The target is a bacterial DinB family protein: MEKTSWASSTATYSGKRRESMSEDTILREHIRDLLEGKGAHMNFDEAVANFPLEHINTRPPNVSYTPWHLLEHIRIAQRDILDFMRGTDYVELAWPAEYWPAEDEQADRARWEKTLHGFRADLQELLQMAADPKLDLYQKIPHGSGQTMLREFLVVADHNAYHIGEFAILRQVMGTWTSERS

The starting design is a 91-residue minibinder: MKKYENMNTAEIVKALKEIFDELFSKGFSDEEVVEEMVKVFKENPRLLEYLNYDAHGLLLSDEEKARAIRRLVRYFKKKYLKEKEAEEEKK

Structure prediction before any mutation:
């Protein structure tokens, strides 16, 4: 027998509607979810997990960059957006040249680890900013050309997802994909 | 297929370096290089795509494009001069 008891909902409603989430709170939760990669897409940590150090400078066939070049590009772009969002002392980079390591540049283990750490630290900063209710998401950045804080969060999330997906495919092409992802 | 249309961003950086190095070898002033690069971008739609938008994806005004080109000039000139210094020291 079907038992449907919508009227018996014991939602412990204290005589009023529970506090509804404001549109601002909901928006910030969506921004943080995108940045953290909690949605359907692989996040940064999942993509880089167990990458073999002997291949960080290996250029796959028909690809103009190494795995380290791509991750450093992601880090540089994220940091540039973060600096733009924070900064009265923001120094513009030369687009597109300064958003990539030099073509022949290689990383050692320390530089590889610095790339990963730098990306994670700057992402944590972005997450903290997105959670700060005092940060006006609709504020136009005064030293910009009309960009809002909201727009910059979305650009970071979009750019990260784009290149993290690219990195995952790069690993499959190189044979550095692991079935055991963190 | 147009000259640059199948290039990714890293390949475009390499192409831009080659263009800038040739201009610098001619002894142009920085402003003359800027003027030449404006022509290069206008004549090459794929390169212009990278200049039309900033790194944040916002469409740039003409004034903002001019500033972006000047940043490229400073960056590539510094690189060019450093490479020339290294070549002279090997002689």
């Amino acid at each position: 027998m079907e038992k449907t008891s919508w009227a018996s909902s014991t939602a412990t409603y204290s005589g009023k509607r529970r506090e509804s989430m404001s549109e601002d709170t909901i928006l910030r939760e969506h921004i943080r979810d995108l940045l953290e990669g909690k949605g359907a897409h692989m996040n940064f940590d999942e993509a880089v997990a167990n990458f073999p150090l002997e291949h960080i400078n290996t250029r796959p066939p028909n690809v103009s960059y190494t795995p380290w070049h791509l991750l450093e590009h992601i880090r540089i772009a994220q940091r540039d957006i973060l600096d733009f969002m924070r900064g009265t002392d923001y120094v513009e980079l030369a687009w597109p040249a300064e958003y990539w390591p030099a073509e022949d540049e290689q990383a050692d283990r320390a530089r590889w680890e610095k790339t990963l750490h730098g990306f994670r630290a700057d992402l944590q900063e972005l997450l903290q900013m997105a959670a700060d209710p005092k940060l006006d998401l609709y504020q136009k950045i005064p030293h910009g050309s009309g960009q809002t804080m909201l727009r910059e969060f979305l650009v970071v999330a979009d750019h990260n997802a784009y290149h993290i997906g690219e990195f995952a495919i790069l690993r499959q092409v190189m044979g550095t994909w692991t079935s055991e992802r963190s | 297929m147009k000259k640059y249309e199948n290039m990714n961003t890293a390949e475009i950086v390499k192409a831009l370096k080659e263009i800038f190095d040739e201009l610098f070898s001619k002894g142009f002033s920085d402003e003359e290089v800027v003027e030449e690069m404006v022509k290069v971008f206008k004549e090459n739609p794929r390169l212009l795509e990278y200049l039309n938008y900033d790194a944040h994806g916002l469409l740039l005004s003409d004034e903002e494009k001019a500033r972006a080109i000047r940043r490229l000039v400073r960056y590539f000139k510094k690189k060019y001069l450093k490479e020339k210094e290294a070549e002279e020291e090997k002689k």

The site centers on the target's stretch from Glu92 to Glu103, with Ser145, Gln147 and Arg151 alongside. The binder meets it mainly with helices 1 and 4 and a loop whose His56 reaches target Asp80 and Glu152. Every structure and outcome here is computed, not measured.

## Mutant 1

Problem: After A10S/L58Q, does the binder bind more or less avidly?

Solution: Far less avidly, the prediction suggests, with no reliable pose. In the starting design, helix 1's Ala10 rests on target Trp100, and loop residue Leu58 on target Ser145 and Gln147. Both become polar, so neither can be singled out.

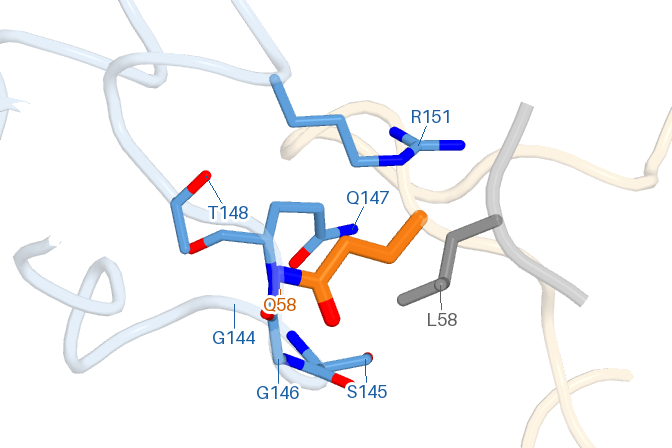
L58Q laid onto the earlier pose near target Ser145 and Gln147, with the old side chain gray, the new one orange and target residues blue. Only one of the repeated predictions is pictured each time, with dashes for its possible hydrogen bonds; the text follows the consensus of the predictions, so the two can differ.

## Mutant 2

Problem: Is binding better after N8E/L58R?

Solution: No, predicted binding is about the same. Glu8, just before helix 1, gains a hydrogen bond to target Tyr162 but sits near the like-charged Glu166. Arg58 keeps only the contact with target Ser145. Gains and losses may cancel, and the starting design stays.

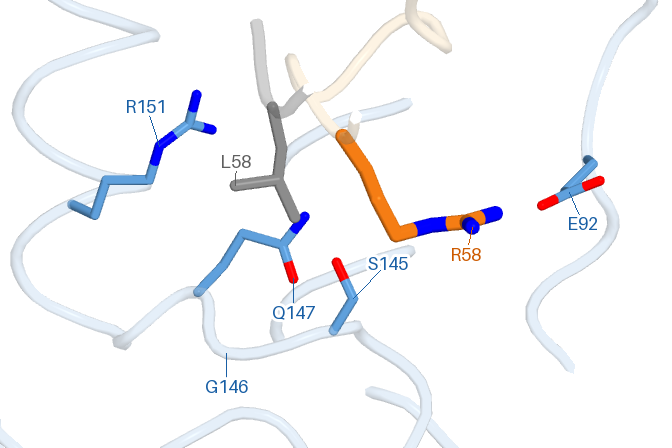
L58R near target Ser145, Gln147 and Arg151.

## Mutant 3

Problem: How would a binder carrying L16R/G57W fare?

Solution: Likely far worse, with no convincing complex. Helix 1's Leu16 normally leans on target Pro96, while Gly57's backbone hydrogen-bonds to target Arg151. Either a charge at a nonpolar contact or bulk in the loop could be responsible.

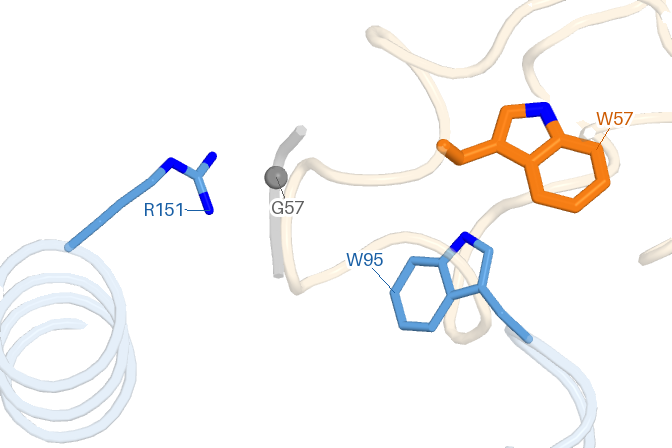
G57W laid onto the earlier pose near target Trp95 and Arg151.

## Mutant 4

Problem: How would A10I/G57Y change engagement with the target?

Solution: Predicted engagement weakens sharply, and no dependable pose emerges. Glycine permits backbone angles that tyrosine resists, which may matter beside target Arg151, though the branched Ile10 could also fit poorly against target Trp100.

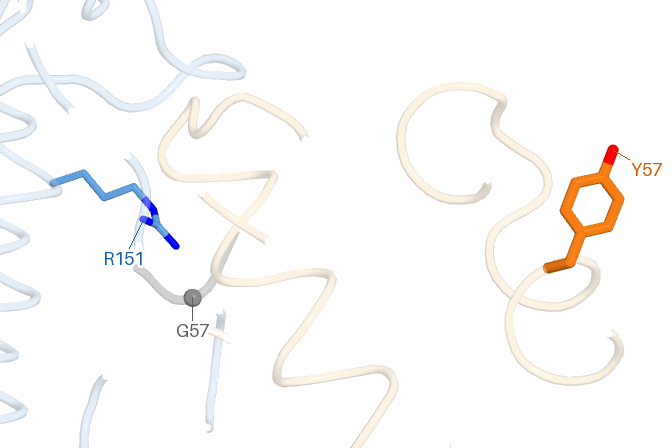
G57Y laid onto the earlier pose near target Arg151.

## Mutant 5

Problem: Does L58I/Y75R make binding more or less avid?

Solution: Much less avid, the modelling suggests, and the placement becomes uncertain. Ile58 is a modest change, so suspicion leans toward losing the Tyr75 ring, which lies on target Ala97 and Glu98 from helix 4.

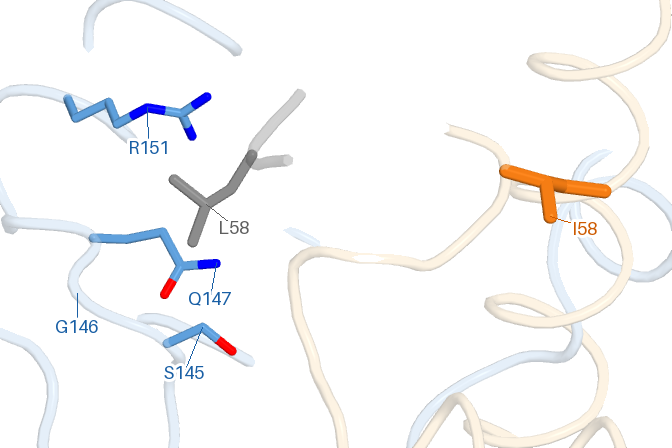
L58I laid onto the earlier pose near target Ser145 and Gln147.

## Mutant 6

Problem: Does D54L/H56M improve binding?

Solution: No, predicted binding is far worse, without a credible pose. The loop's Asp54 hydrogen-bonds to target Gln147. His56 bonds to target Asp80 and Glu152 while nestling against Ile81 and Phe84. Nonpolar replacements cannot reproduce those side-chain bonds, a plausible cause.

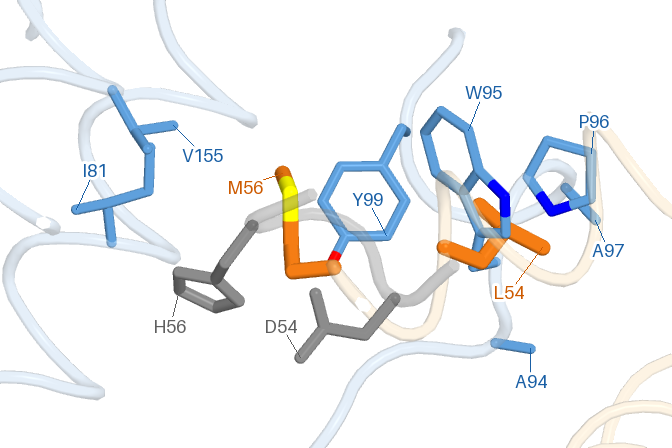
D54L/H56M laid onto the earlier pose near target Ile81, Trp95 and Val155.

## Mutant 7

Problem: How would E64Q/Y75D compare with the best design so far?

Solution: Likely far worse, with no settled pose. Gln64, in helix 4, could in principle keep glutamate's hydrogen bond to target Ser145. Asp75 seems more disruptive, replacing a ring with negative charge near target Glu98.

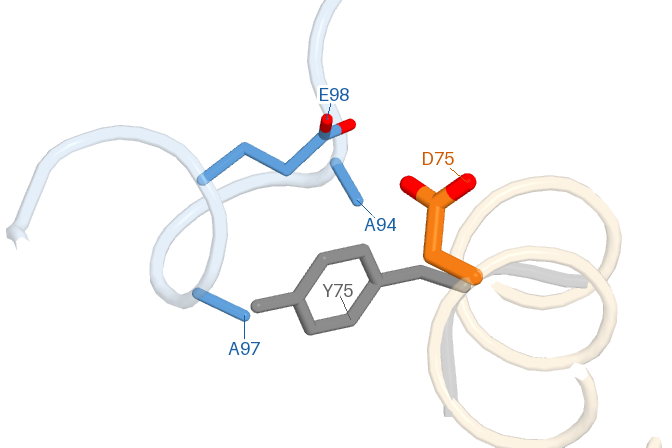
Y75D laid onto the earlier pose near target Ala97 and Glu98.

## Mutant 8

Problem: What does L58Q/A68Q do to engagement?

Solution: It strengthens predicted engagement, making this the best design so far. Gln58 adds a hydrogen bond to target Ser145's backbone, which leucine's side chain cannot make. Helix 4's Gln68 grazes target Leu93 and Trp95, where alanine had no steady contact. Either may help. Since mutant 1 also carried L58Q, A10S now looks the likelier culprit there.

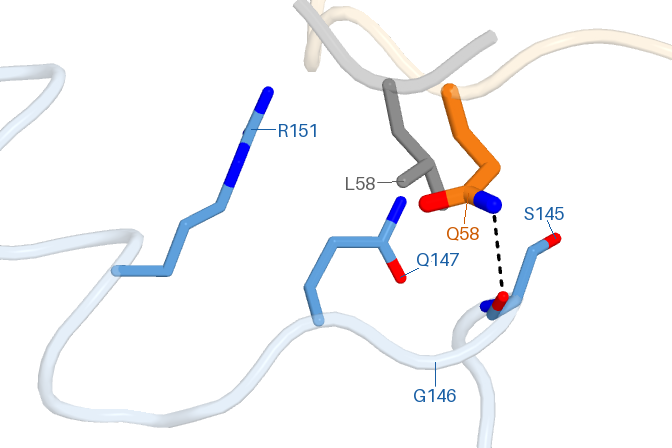
L58Q near target Ser145, Gly146 and Gln147.

## Mutant 9

Problem: With A10M/E85K added, is binding more or less avid?

Solution: More avid, according to the prediction, and both mutations carry forward. Met10 keeps alanine's contacts with target Tyr65 and Trp100 and extends to His69 and Glu103. Position 85, in helix 4, has no steady contact either way, so fuller packing by the flexible methionine is the likelier explanation.

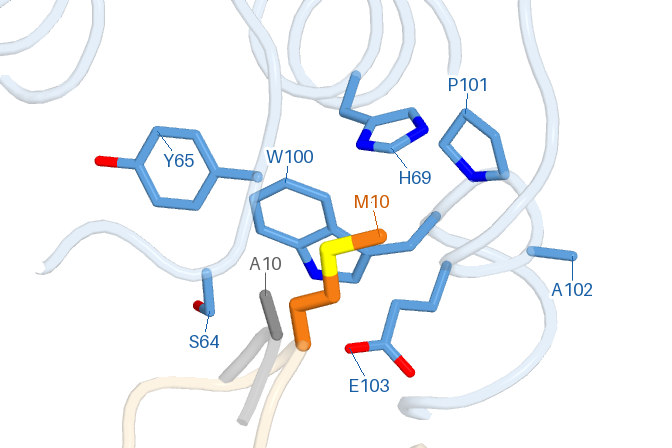
A10M among target Tyr65, His69, Trp100 and Glu103.

## Mutant 10

Problem: Is binding better with G57M/Q68D?

Solution: No, it is predicted to be far worse, with no trustworthy pose. Gly57 gains a side chain near target Arg151, and Gln68, which rests on target Trp95, becomes shorter and charged. Either could upset the fit.

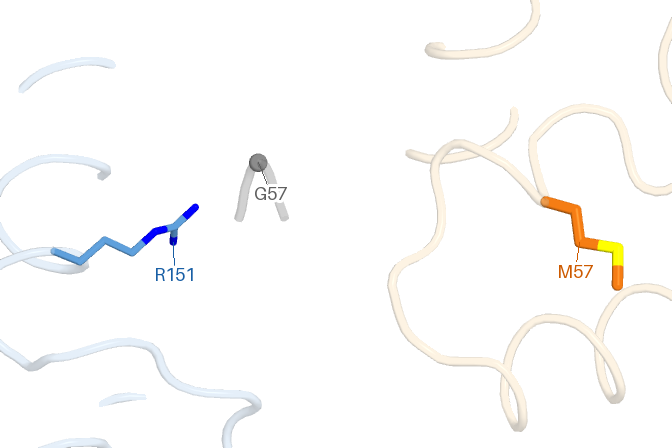
G57M laid onto the earlier pose near target Arg151.

## Mutant 11

Problem: How would the binder fare with Q58S/L72F?

Solution: Likely far worse than the best design so far, although Ser58 hydrogen-bonds to target Ser145 and Gln147. In helix 4, Phe72 trades leucine's contact with target Ala94 for Pro96, while binder Tyr53 and Gln68 lose their hold on target Trp95. The larger ring may disturb that packing.

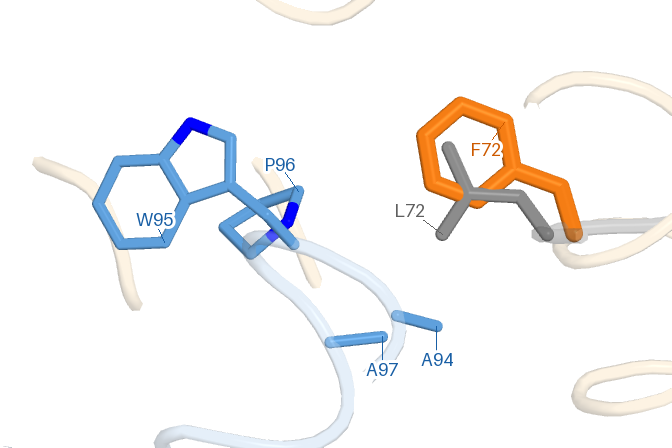
L72F near target Ala94, Trp95 and Pro96.

## Mutant 12

Problem: How would V13E/R71M alter engagement?

Solution: Predicted engagement falls steeply, leaving no reliable pose. Glu13 brings charge to helix 1's nonpolar contact with target Pro96 and Ala97, and Met71 removes helix 4's salt bridge to target Glu92. Both are plausible causes.

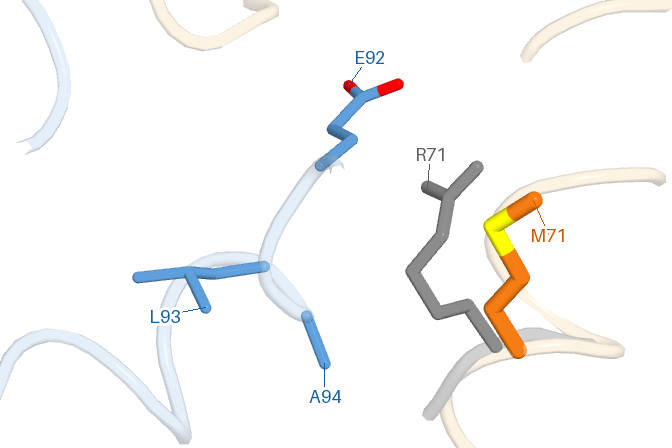
R71M laid onto the earlier pose near target Glu92 and Ala94.

## Mutant 13

Problem: After M10F/Q68F, is binding more or less avid?

Solution: Less avid, the prediction indicates. Phe10 keeps methionine's partners and adds target Ser64, and Phe68 still touches target Trp95. However, binder Asn8 loses its bond to target Ser64, and Thr9 its packing on Trp95 and Trp100. Rigid rings may nudge these neighbors aside.

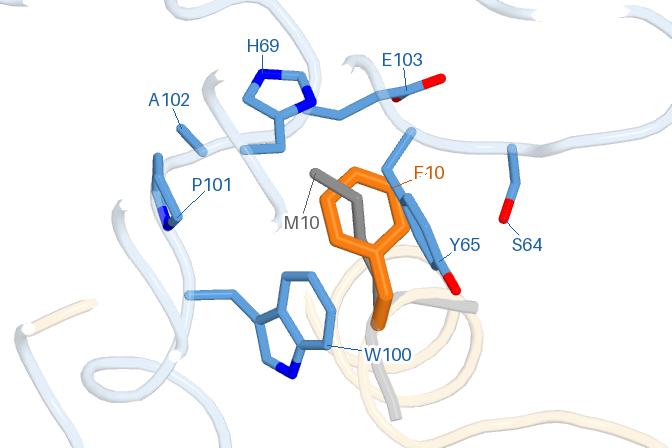
M10F among target Ser64, Tyr65, His69 and Trp100.

## Mutant 14

Problem: Does Q68N/K79R give better binding?

Solution: Yes, predicted binding improves, and both mutations are kept. The shorter Asn68 still packs against target Trp95 and now hydrogen-bonds to its backbone. Further along helix 4, Arg79 settles on target Ala102, which lysine only brushed. Their contributions cannot be separated.

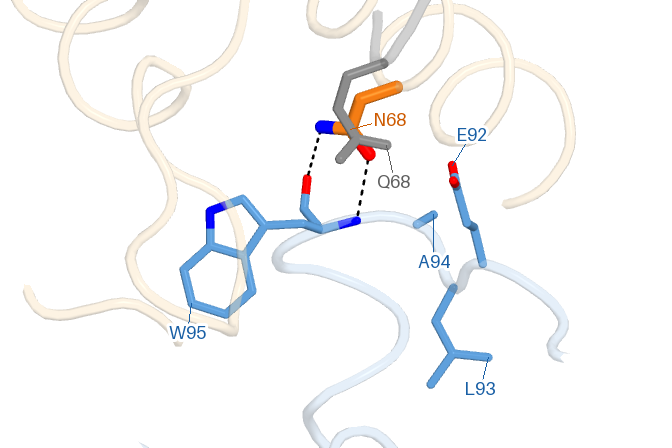
Q68N near target Leu93, Ala94 and Trp95.

## Mutant 15

Problem: How would Q58K/Y75D fare against the best design so far?

Solution: Likely far worse. Lys58 touches target Ser145 but gives up glutamine's current contact with Gln147 and hydrogen bond to Arg151. Asp75 loses tyrosine's packing and sits near target Glu98, suggesting repulsion.

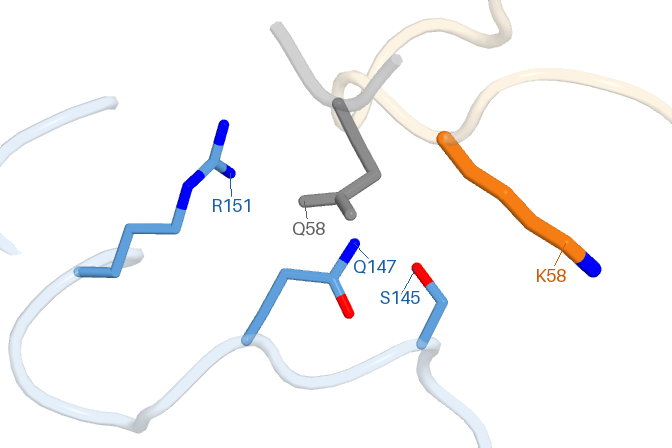
Q58K near target Ser145, Gln147 and Arg151.

## What this target wants

The best design overall is mutant 14, carrying A10M/L58Q/A68N/K79R/E85K: MKKYENMNTMEIVKALKEIFDELFSKGFSDEEVVEEMVKVFKENPRLLEYLNYDAHGQLLSDEEKARNIRRLVRYFKKRYLKEKKAEEEKK

Its modelled interface is confident, and its predicted binding is far better than the starting design's.

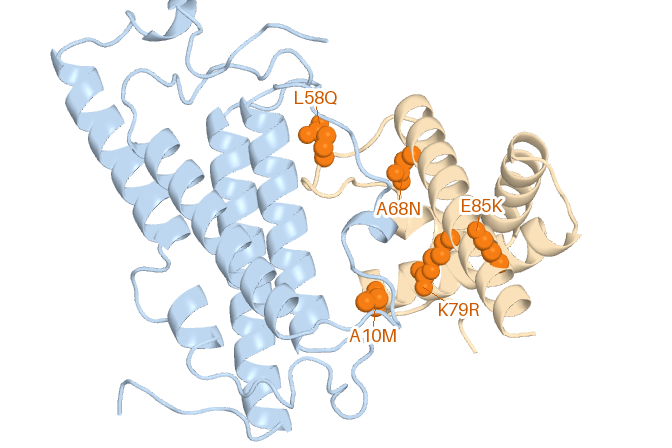
The final complex, with the target pale blue, the binder pale orange and side chains that differ from the start as orange spheres.

Because mutations came in pairs, each preference is an inference. On helix 1, the predictions favor flexible, nonpolar Met10 against target Tyr65, His69 and Trp100, and nonpolar Val13 against Pro96 and Ala97. In the loop, they favor His56 bonding to target Asp80 and Glu152, glycine at 57, and neutral, polar Gln58 near target Gln147 and Arg151.

On helix 4, they favor a small amide, Asn68, for target Trp95's backbone, Arg71 for target Glu92, Leu72 over target Ala94 and Trp95, the Tyr75 ring over target Ala97 and Glu98, and Arg79 at target Ala102.

The predictions argue against bulk at binder position 57, charge at 13, 16 or 75, aromatic rings at 10, 68 or 72, and stripping the loop of its polar side chains.